The target is an oxysterol-binding protein from Hyphomicrobiales.

Target sequence: MRKLILSLALLGLAAVPATAQSIGGTYTVAGTNFDGSSYGGEATITLTSETTCTIHWETGGSSSDGICMRNDNAFSAGYAMGKEIGLVVYKVEKDGSLHGLWTIAGKDGNGTEVLTPKK

Starting minibinder sequence: SEEEVEERIREVRRARDILKQQVLRVGREMGMDDPEFLRQDFKNLDQFVELVERAKRLLFAQGGGPADDDLAKAALEVAQQ

Predicted complex (target, then binder):
């Protein structure tokens, strides 16, 4: 079974792999709801292993929490917002942004979301 | 209750299927139409559903899972094992 694989990597290495910077950290959120209306906010991704993470959104006056799984540039999360459960898939772009489609369990439709790294 | 958690899991499985359909239908404009990306993406979604199903077993097999029927918290604990 997987033991505790919490590794706080030293920040500040001169050579940064193309994908390491792209998931952990704080992001600006720009998204669209099912009806096409816009929302914004912030998200924070915290790595829990090489392929898993937690993510916290503060968007549209609400907060949500999720867990994520990553394989290569495909990045997916399941999240909770109050009693609602949702799913999101993101593509991790070379510039570190995440471009996603999301839905909410029990509802038809999808929204979109772009996470842009904050610096 | 266990019955409420089972209903929530059915909703998660349906959401997975809906999101897979939306990726196939509208994902091209977001660069989500590469076959390898789709394979990886769908695998991640299936793995999430499996993780949620494992988290349900944690909530009810031990009697000492997260407070309430917090399936998301239980899923996080399973994911960290």
């Amino acid at each position: 079974m997987r033991k505790l694989i919490l590794s706080l990597a030293l920040l500040g290495l001169a050579a940064v792999p193309a994908t390491a910077q792209s998931i952990g950290g704080t992001y600006t959120v720009a998204g669209t709801n099912f009806d096409g209306s816009s929302y914004g906010g912030e998200a924070t991704i915290t790595l829990t292993s090489e392929t898993t993470c937690t993510i916290h959104w503060e968007t549209g006056g609400s907060s949500s929490d999720g867990i994520c799984m990553r394989n290569d540039n495909a990045f997916s999360a399941g999240y909770a917002m109050g009693k609602e459960i949702g799913l999101v898939v993101y593509k991790v772009e070379k510039d570190g942004s995440l471009h996603g489609l999301w839905t909410i369990a029990g509802k038809d439709g999808n929204g979109t979301e772009v996470l842009t790294p904050k610096k | 209750s266990e019955e409420e958690v089972e209903e929530r899991i059915r909703e998660v499985r349906r959401a997975r299927d809906i999101l897979k359909q939306q990726v196939l239908r509208v994902g091209r404009e977001m660069g989500m139409d590469d076959p390898e990306f789709l394979r990886q993406d769908f695998k991640n979604l299936d793995q999430f559903v499996e993780l949620v199903e494992r988290a349900k077993r944690l909530l009810f097999a031990q009697g000492g899972g997260p407070a309430d029927d917090d399936l998301a918290k239980a899923a996080l604990e399973v994911a960290q094992q």

All structures and outcomes here were computed, and none was confirmed by experiment.

## Variant 1: Glu11Trp

Glu11Trp, in the binder's first helix, ranked worse than the starting sequence and was dropped. The glutamate had rested against target Ala105. With tryptophan, the binder could not be placed reliably, so there were no trustworthy contacts to explain the decline.

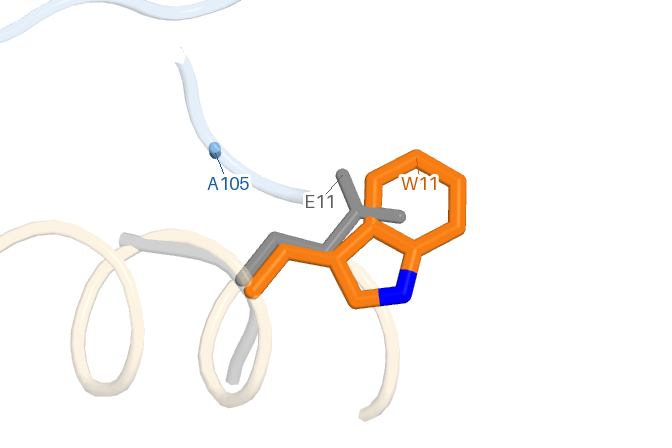
Glu11Trp near target Ala105, with the old side chain in gray, the new one in orange and the target in blue. Throughout, dashed lines are the polar contacts of just the one model drawn; some don't hold up in repeat predictions, and the text doesn't count them.

## Variant 2: Gly31Pro

Gly31Pro, in the loop after helix 1, was predicted to be harmless but offered no advantage, so glycine stayed. Both residues hydrogen-bonded to target Lys91 through their backbone, which suggests that the loop could accommodate proline's rigid ring without giving up that bond.

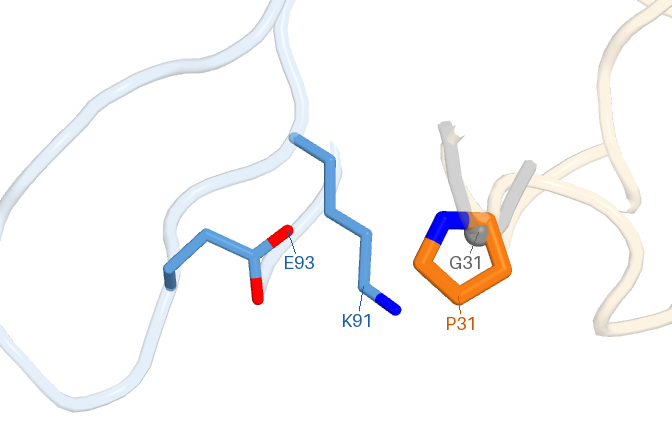
Gly31Pro beside target Lys91 and Glu93.

## Variant 3: Met32Gln + Ala79Leu

Met32Gln + Ala79Leu ranked worse and was set aside. In the binder's loop, Met32 had lain against target Val89, Tyr90 and Lys91, while Ala79 in helix 3 had no consistent partner. A polar amide may suit that patch less than methionine does, but the variant's placement was too uncertain to implicate either mutation.

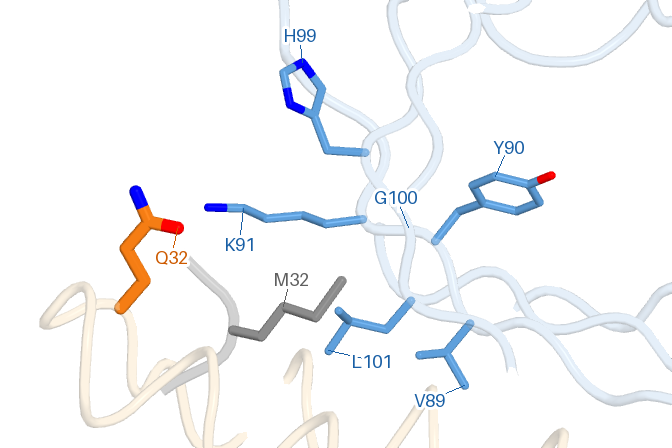
Met32Gln, overlaid on the earlier pose, with target Val89, Tyr90 and Lys91.

## Variant 4: Lys56Leu + Leu76Ala

The modelled interaction got stronger with Lys56Leu + Leu76Ala, and this variant became the parent sequence. Position 56 in helix 2 had no lasting target contact before or after. In helix 3, Leu76 had touched target Ile67, whereas alanine met target Thr48. The hydrogen bond to target Ser76 also passed from binder Asp41 to Asn44. The helices may have settled differently, though neither mutation could be credited alone.

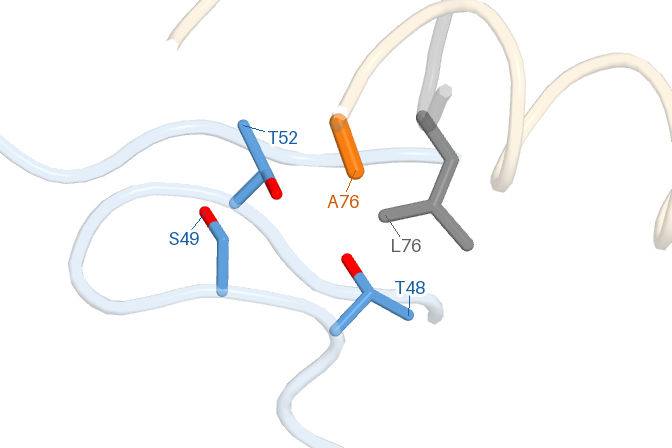
Leu76Ala near target Thr48, Ser49 and Thr52, with the old binder overlaid on the new pose.

## Variant 5: Glu11Gln + Met30Gln

The helix 1 pair Glu11Gln + Met30Gln was predicted to be harmful and was not kept. Position 11 touched target Ile85 with either side chain. Met30, however, had reached target His99, Gly100, Leu101 and Thr112, and glutamine held none of them steadily. Losing that flexible, nonpolar contact seemed the likelier cause, although it was not tested separately.

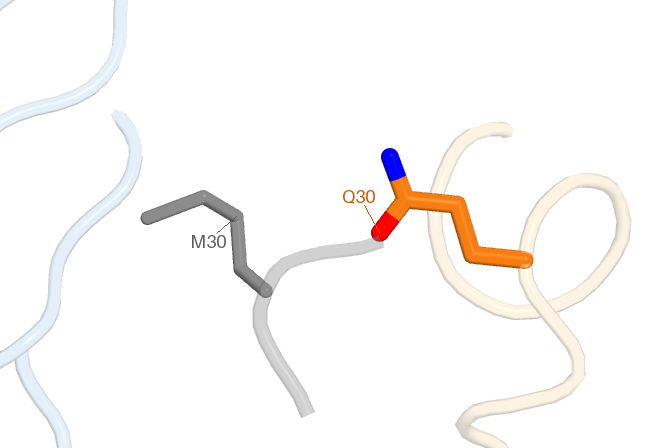
Met30Gln, with the old binder overlaid on the new pose and no target residue close enough to draw.

## Variant 6: Leu71Tyr

Leu71Tyr in helix 3 left the ranking essentially unchanged, and leucine was retained. It had leaned on target Ile67, while tyrosine only grazed target Gly78, Ala80 and Ile85. The larger ring apparently found no snug place to bury itself.

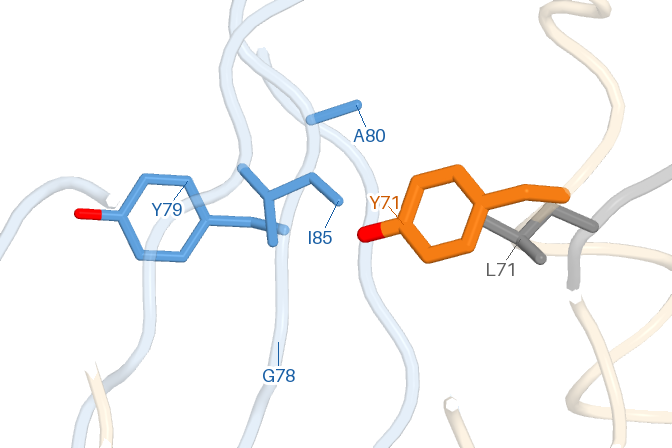
Leu71Tyr near target Gly78, Ala80 and Ile85, with the old binder superimposed on the new pose.

## Variant 7: Phe37Met + Asp41Glu

With Phe37Met + Asp41Glu in helix 2, the modelled interaction got weaker, so the parent sequence stood. Methionine kept the ring's contacts with target Ala74 and Lys91 and added Asn73. Glutamate still touched target Val89, reached Ala74, and hydrogen-bonded to Ser76 and the Phe75 backbone. Elsewhere, binder Ala15 and Leu19 lost target Leu87 and Thr103, respectively. The local gains did not explain the result; burying a carboxylate or losing a rigid ring may have outweighed them.

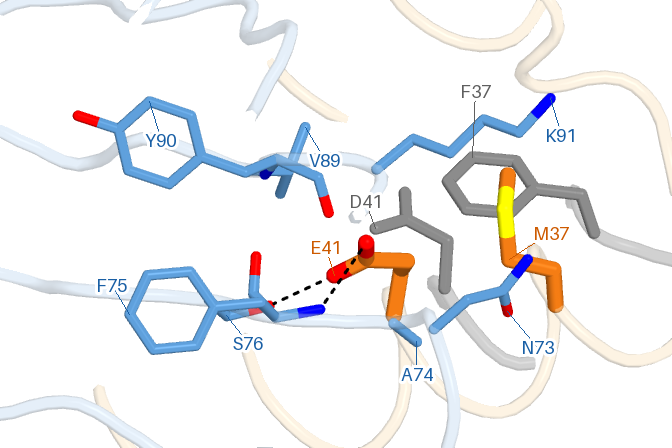
Phe37Met + Asp41Glu among target Ala74, Phe75, Ser76, Val89 and Lys91.

## Variant 8: Leu19Trp + Gln47Ile

Leu19Trp + Gln47Ile ranked far worse and was discarded. Leu19 in helix 1 had nestled among target strand residues Leu87, Val88, Val89, Leu101, Trp102 and Thr103. Tryptophan lost both valines and extended to target Asn110, which binder Gln22 stopped touching. Position 47 in helix 2 met target Met69 either way. The indole was plausibly too bulky for this largely hydrophobic patch, though Gln47Ile may have contributed.

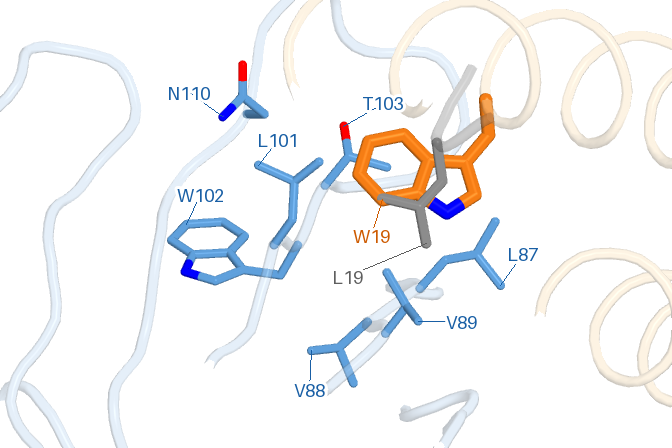
Leu19Trp with target Leu87, Val89, Leu101, Trp102 and Asn110.

## Variant 9: Leu19Gln + Ala79Gly

Leu19Gln + Ala79Gly weakened the modelled interaction and was not carried forward. Glutamine touched target Val89 and hydrogen-bonded to the Leu101 backbone, but gave up most of leucine's packing. In helix 3, glycine only brushed target Thr52, where alanine had made contact. Both mutations removed nonpolar surface, for which the new bond apparently could not compensate.

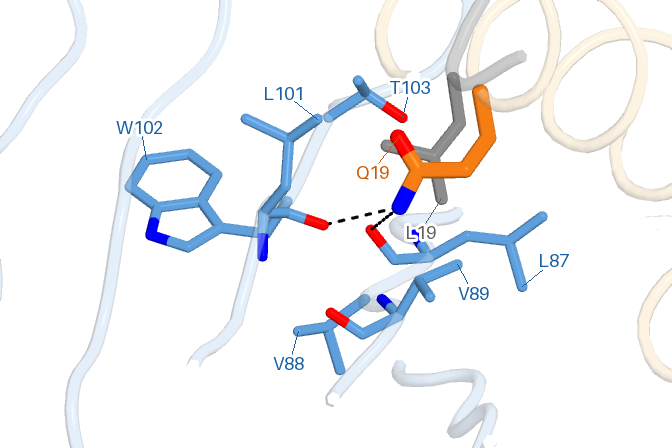
Leu19Gln with target Leu87, Val89, Leu101 and Thr103.

## Variant 10: Leu19Tyr + Met30Asn

Leu19Tyr + Met30Asn was predicted to be very harmful and was rejected. Tyrosine retained target Val89, Leu101 and Thr103 but lost Leu87, Val88 and Trp102. The short, polar asparagine let go of target His99 and Gly100 and scarcely reached Leu101. Disturbing two packing sites on helix 1 at once could account for the size of the drop.

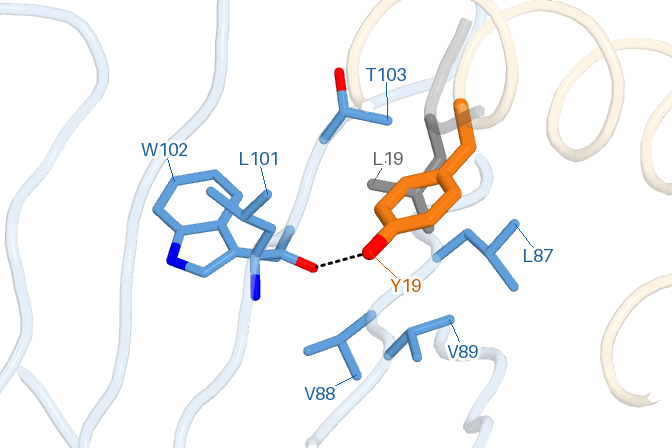
Leu19Tyr against target Leu87, Val88, Val89, Leu101 and Trp102.

## Variant 11: Phe48Val

Phe48Val in helix 2 ranked better and entered the parent sequence. Phenylalanine had spread across target Ile67, Cys68, Met69, Ser76, Ala77, Gly78 and Leu87; valine kept only Met69, Ser76 and Ala77. Meanwhile, binder Gln40, Val49 and Leu51 gained contacts with target Asn71, Leu87 and Ile67, respectively. A smaller side chain probably let the rest of the helix fit the strands more closely.

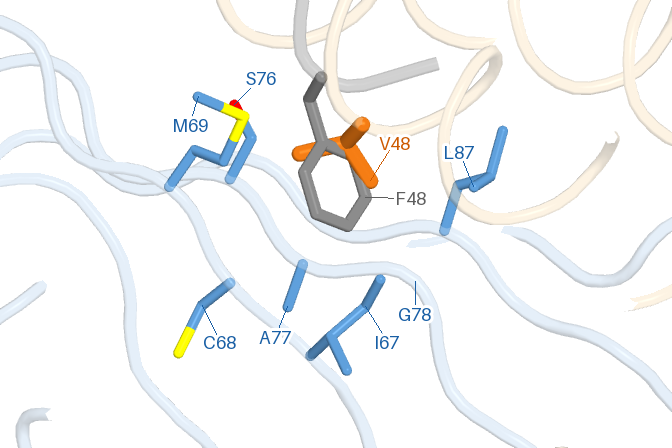
Phe48Val over target Ile67, Met69, Ser76, Ala77 and Leu87.

## Variant 12: Val48Leu

Val48Leu ranked level with the new parent sequence, so valine remained. Leucine added target Ile67 and Cys68 to valine's contacts, while other binder residues both gained and lost partners. The site seemed to accept either aliphatic side chain more readily than phenylalanine.

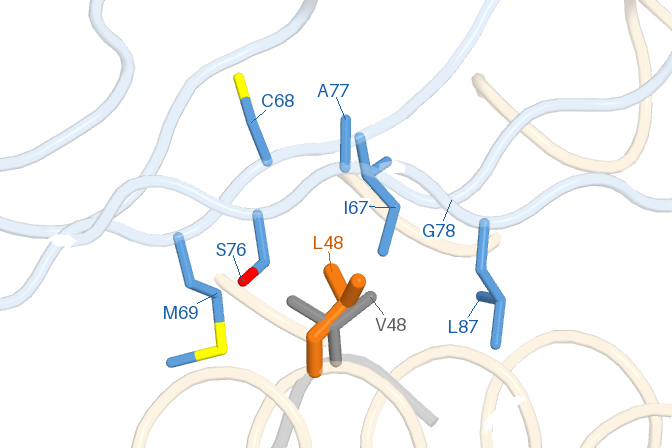
Val48Leu over target Ile67, Cys68, Met69, Ser76 and Ala77.

## Variant 13: Phe37Val + Val48Gln

The modelled interaction got much weaker with Phe37Val + Val48Gln, and neither was kept. Binder Phe37 had covered target Asn73, Ala74 and Lys91, whereas valine hardly reached Lys91. Glutamine left target Met69 and hydrogen-bonded to the Ile67 backbone. The binder shifted, breaking its Gly31 bond to target Lys91 and pulling its Met30 off target His99 and Gly100. The lost ring, the polar group in a packed site, or both could have been responsible.

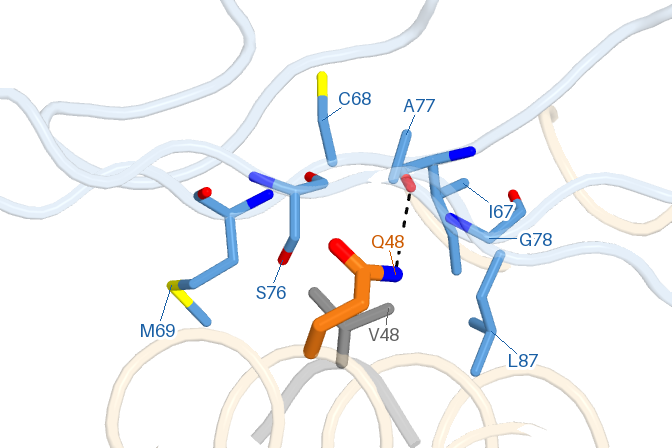
Val48Gln with target Ile67, Met69, Ser76, Ala77 and Gly78.

## Variant 14: Gln40Trp

Gln40Trp in helix 2 was predicted to be harmless, without a benefit that warranted keeping it. Both side chains lay against target Asn71. Tryptophan gained no further partner of its own, suggesting room for bulk here but little for it to grip.

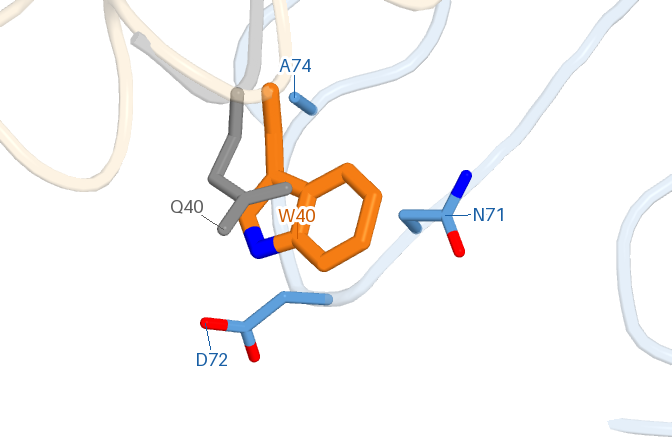
Gln40Trp beside target Asn71, Asp72 and Ala74.

## Variant 15: Ile18Arg + Ala75Ile

Ile18Arg + Ala75Ile was predicted to be helpful, and both joined the parent sequence. In helix 1, Ile18 had only skimmed target Thr103, Lys107 and Asp108; arginine hydrogen-bonded to the backbone of target Ile104 and Lys107. In helix 3, isoleucine kept alanine's contact with target Ile67 and added Gly66, Tyr79 and Ala80. A long hydrogen-bond donor suits exposed carbonyls, and a larger hydrophobe buries more surface, so either could have supplied the gain.

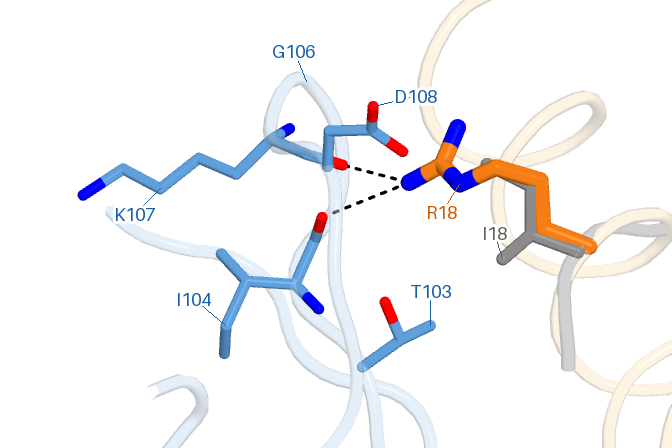
Ile18Arg beside target Thr103, Ile104, Lys107 and Asp108.

## Variant 16: Gly31Trp + Leu45Tyr

Gly31Trp + Leu45Tyr ranked far worse and went no further. Tryptophan traded glycine's hydrogen bond to target Lys91 for one to the His99 backbone, and neighbouring binder Met32 lost target Tyr90 and Lys91. In helix 2, tyrosine met target Ser76, Leu87 and Val89 just as leucine had, but binder Leu19 lost its contact with that valine. Either large ring may have crowded out a useful neighbour.

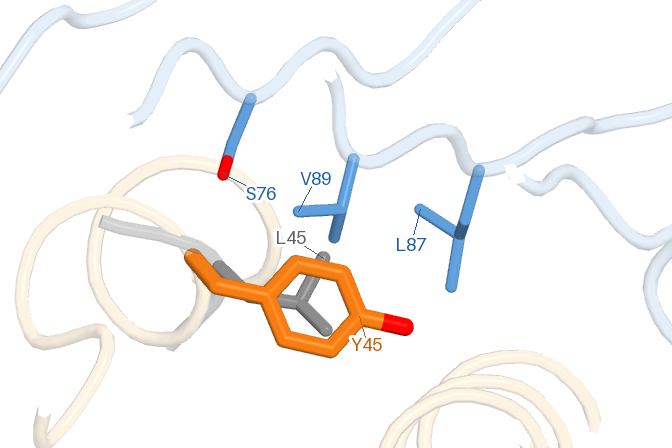
Leu45Tyr against target Ser76, Leu87 and Val89.

## Variant 17: Asp41Ala + Ala76Leu

Asp41Ala + Ala76Leu strengthened the modelled interaction and was carried forward. Alanine gave up aspartate's contact with target Val89 but still hydrogen-bonded to target Ser76, using its backbone. Binder position 76, by then without a steady partner, reached target Thr54 and Asp65 as leucine. Removing a partly buried charge and adding packing were both plausible benefits. Since variant 4 had improved while removing this same leucine, also alongside another mutation, its own value remained unresolved.

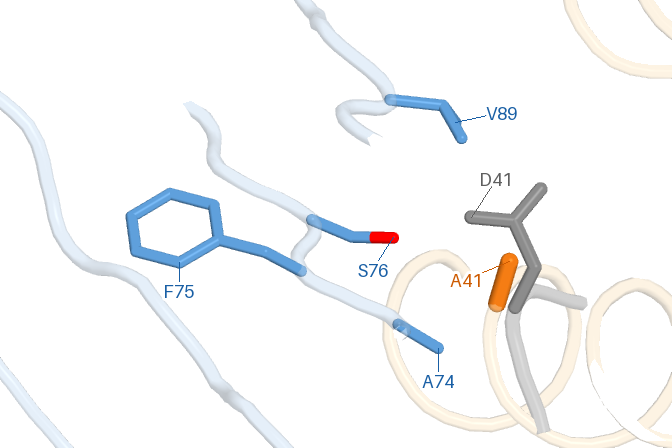
Asp41Ala near target Ala74, Phe75, Ser76 and Val89.

## Variant 18: Ala15Gly + Gln22Arg

Ala15Gly + Gln22Arg in helix 1 made no appreciable difference to the ranking and was not adopted. Glycine lost alanine's contact with target Ala105, while arginine added a hydrogen bond to target Asn110, which glutamine already touched. The effects may have cancelled, or both may have been small.

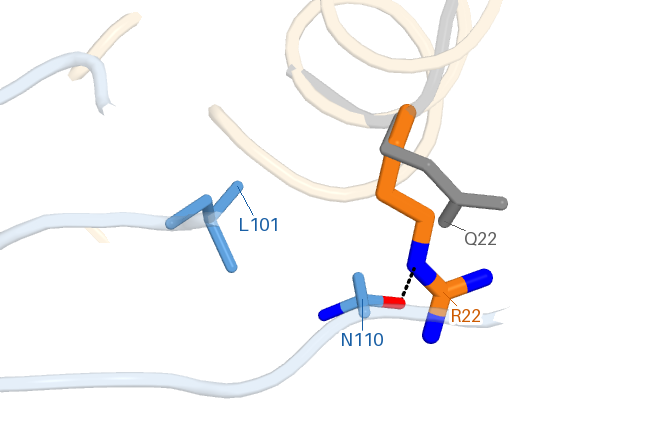
Gln22Arg near target Leu101 and Asn110.

## The resulting design

Variant 17 was the best overall, ranking far better than the start, with a confidently predicted interface. Its net mutations were Ile18Arg + Asp41Ala + Phe48Val + Lys56Leu + Ala75Ile, position 76 having returned to leucine.

Final sequence: SEEEVEERIREVRRARDRLKQQVLRVGREMGMDDPEFLRQAFKNLDQVVELVERALRLLFAQGGGPADDDLAKAILEVAQQ

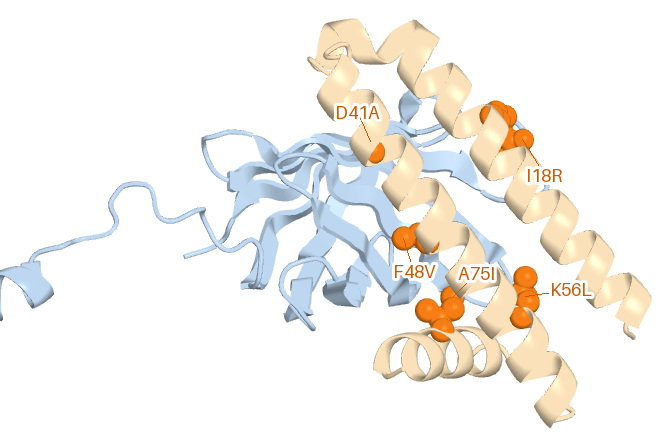
The final complex, with the target in pale blue, the binder in pale orange and side chains that differ from the start as orange spheres.

The predictions favored moderately sized nonpolar side chains across the target's strands. On the binder, that meant Leu19 against target Leu87, Val89 and Leu101, valine or leucine at 48 against target Met69 and Ala77, and Leu45 on target Leu87. Binder Met30, Met32 and Phe37 covered the area around target Lys91 and Gly100, while binder Ile75 covered target Ile67 and Tyr79. The favored polar contacts ran from binder Arg18 to the backbone of target Ile104 and Lys107, and from the backbones of binder Gly31 and a small, uncharged Ala41 to target Lys91 and Ser76. Apart from valine or leucine at 48, these preferences rested largely on paired mutations.

The predictions disfavored tryptophan at binder position 11 and phenylalanine at 48. They also went against variants with large aromatics at 19, 31 or 45, polar amides at 19, 30, 32 or 48, or no ring at 37. Extra contacts from one side chain did not reliably improve the ranking, so the modelled fit of its neighbours deserves equal attention.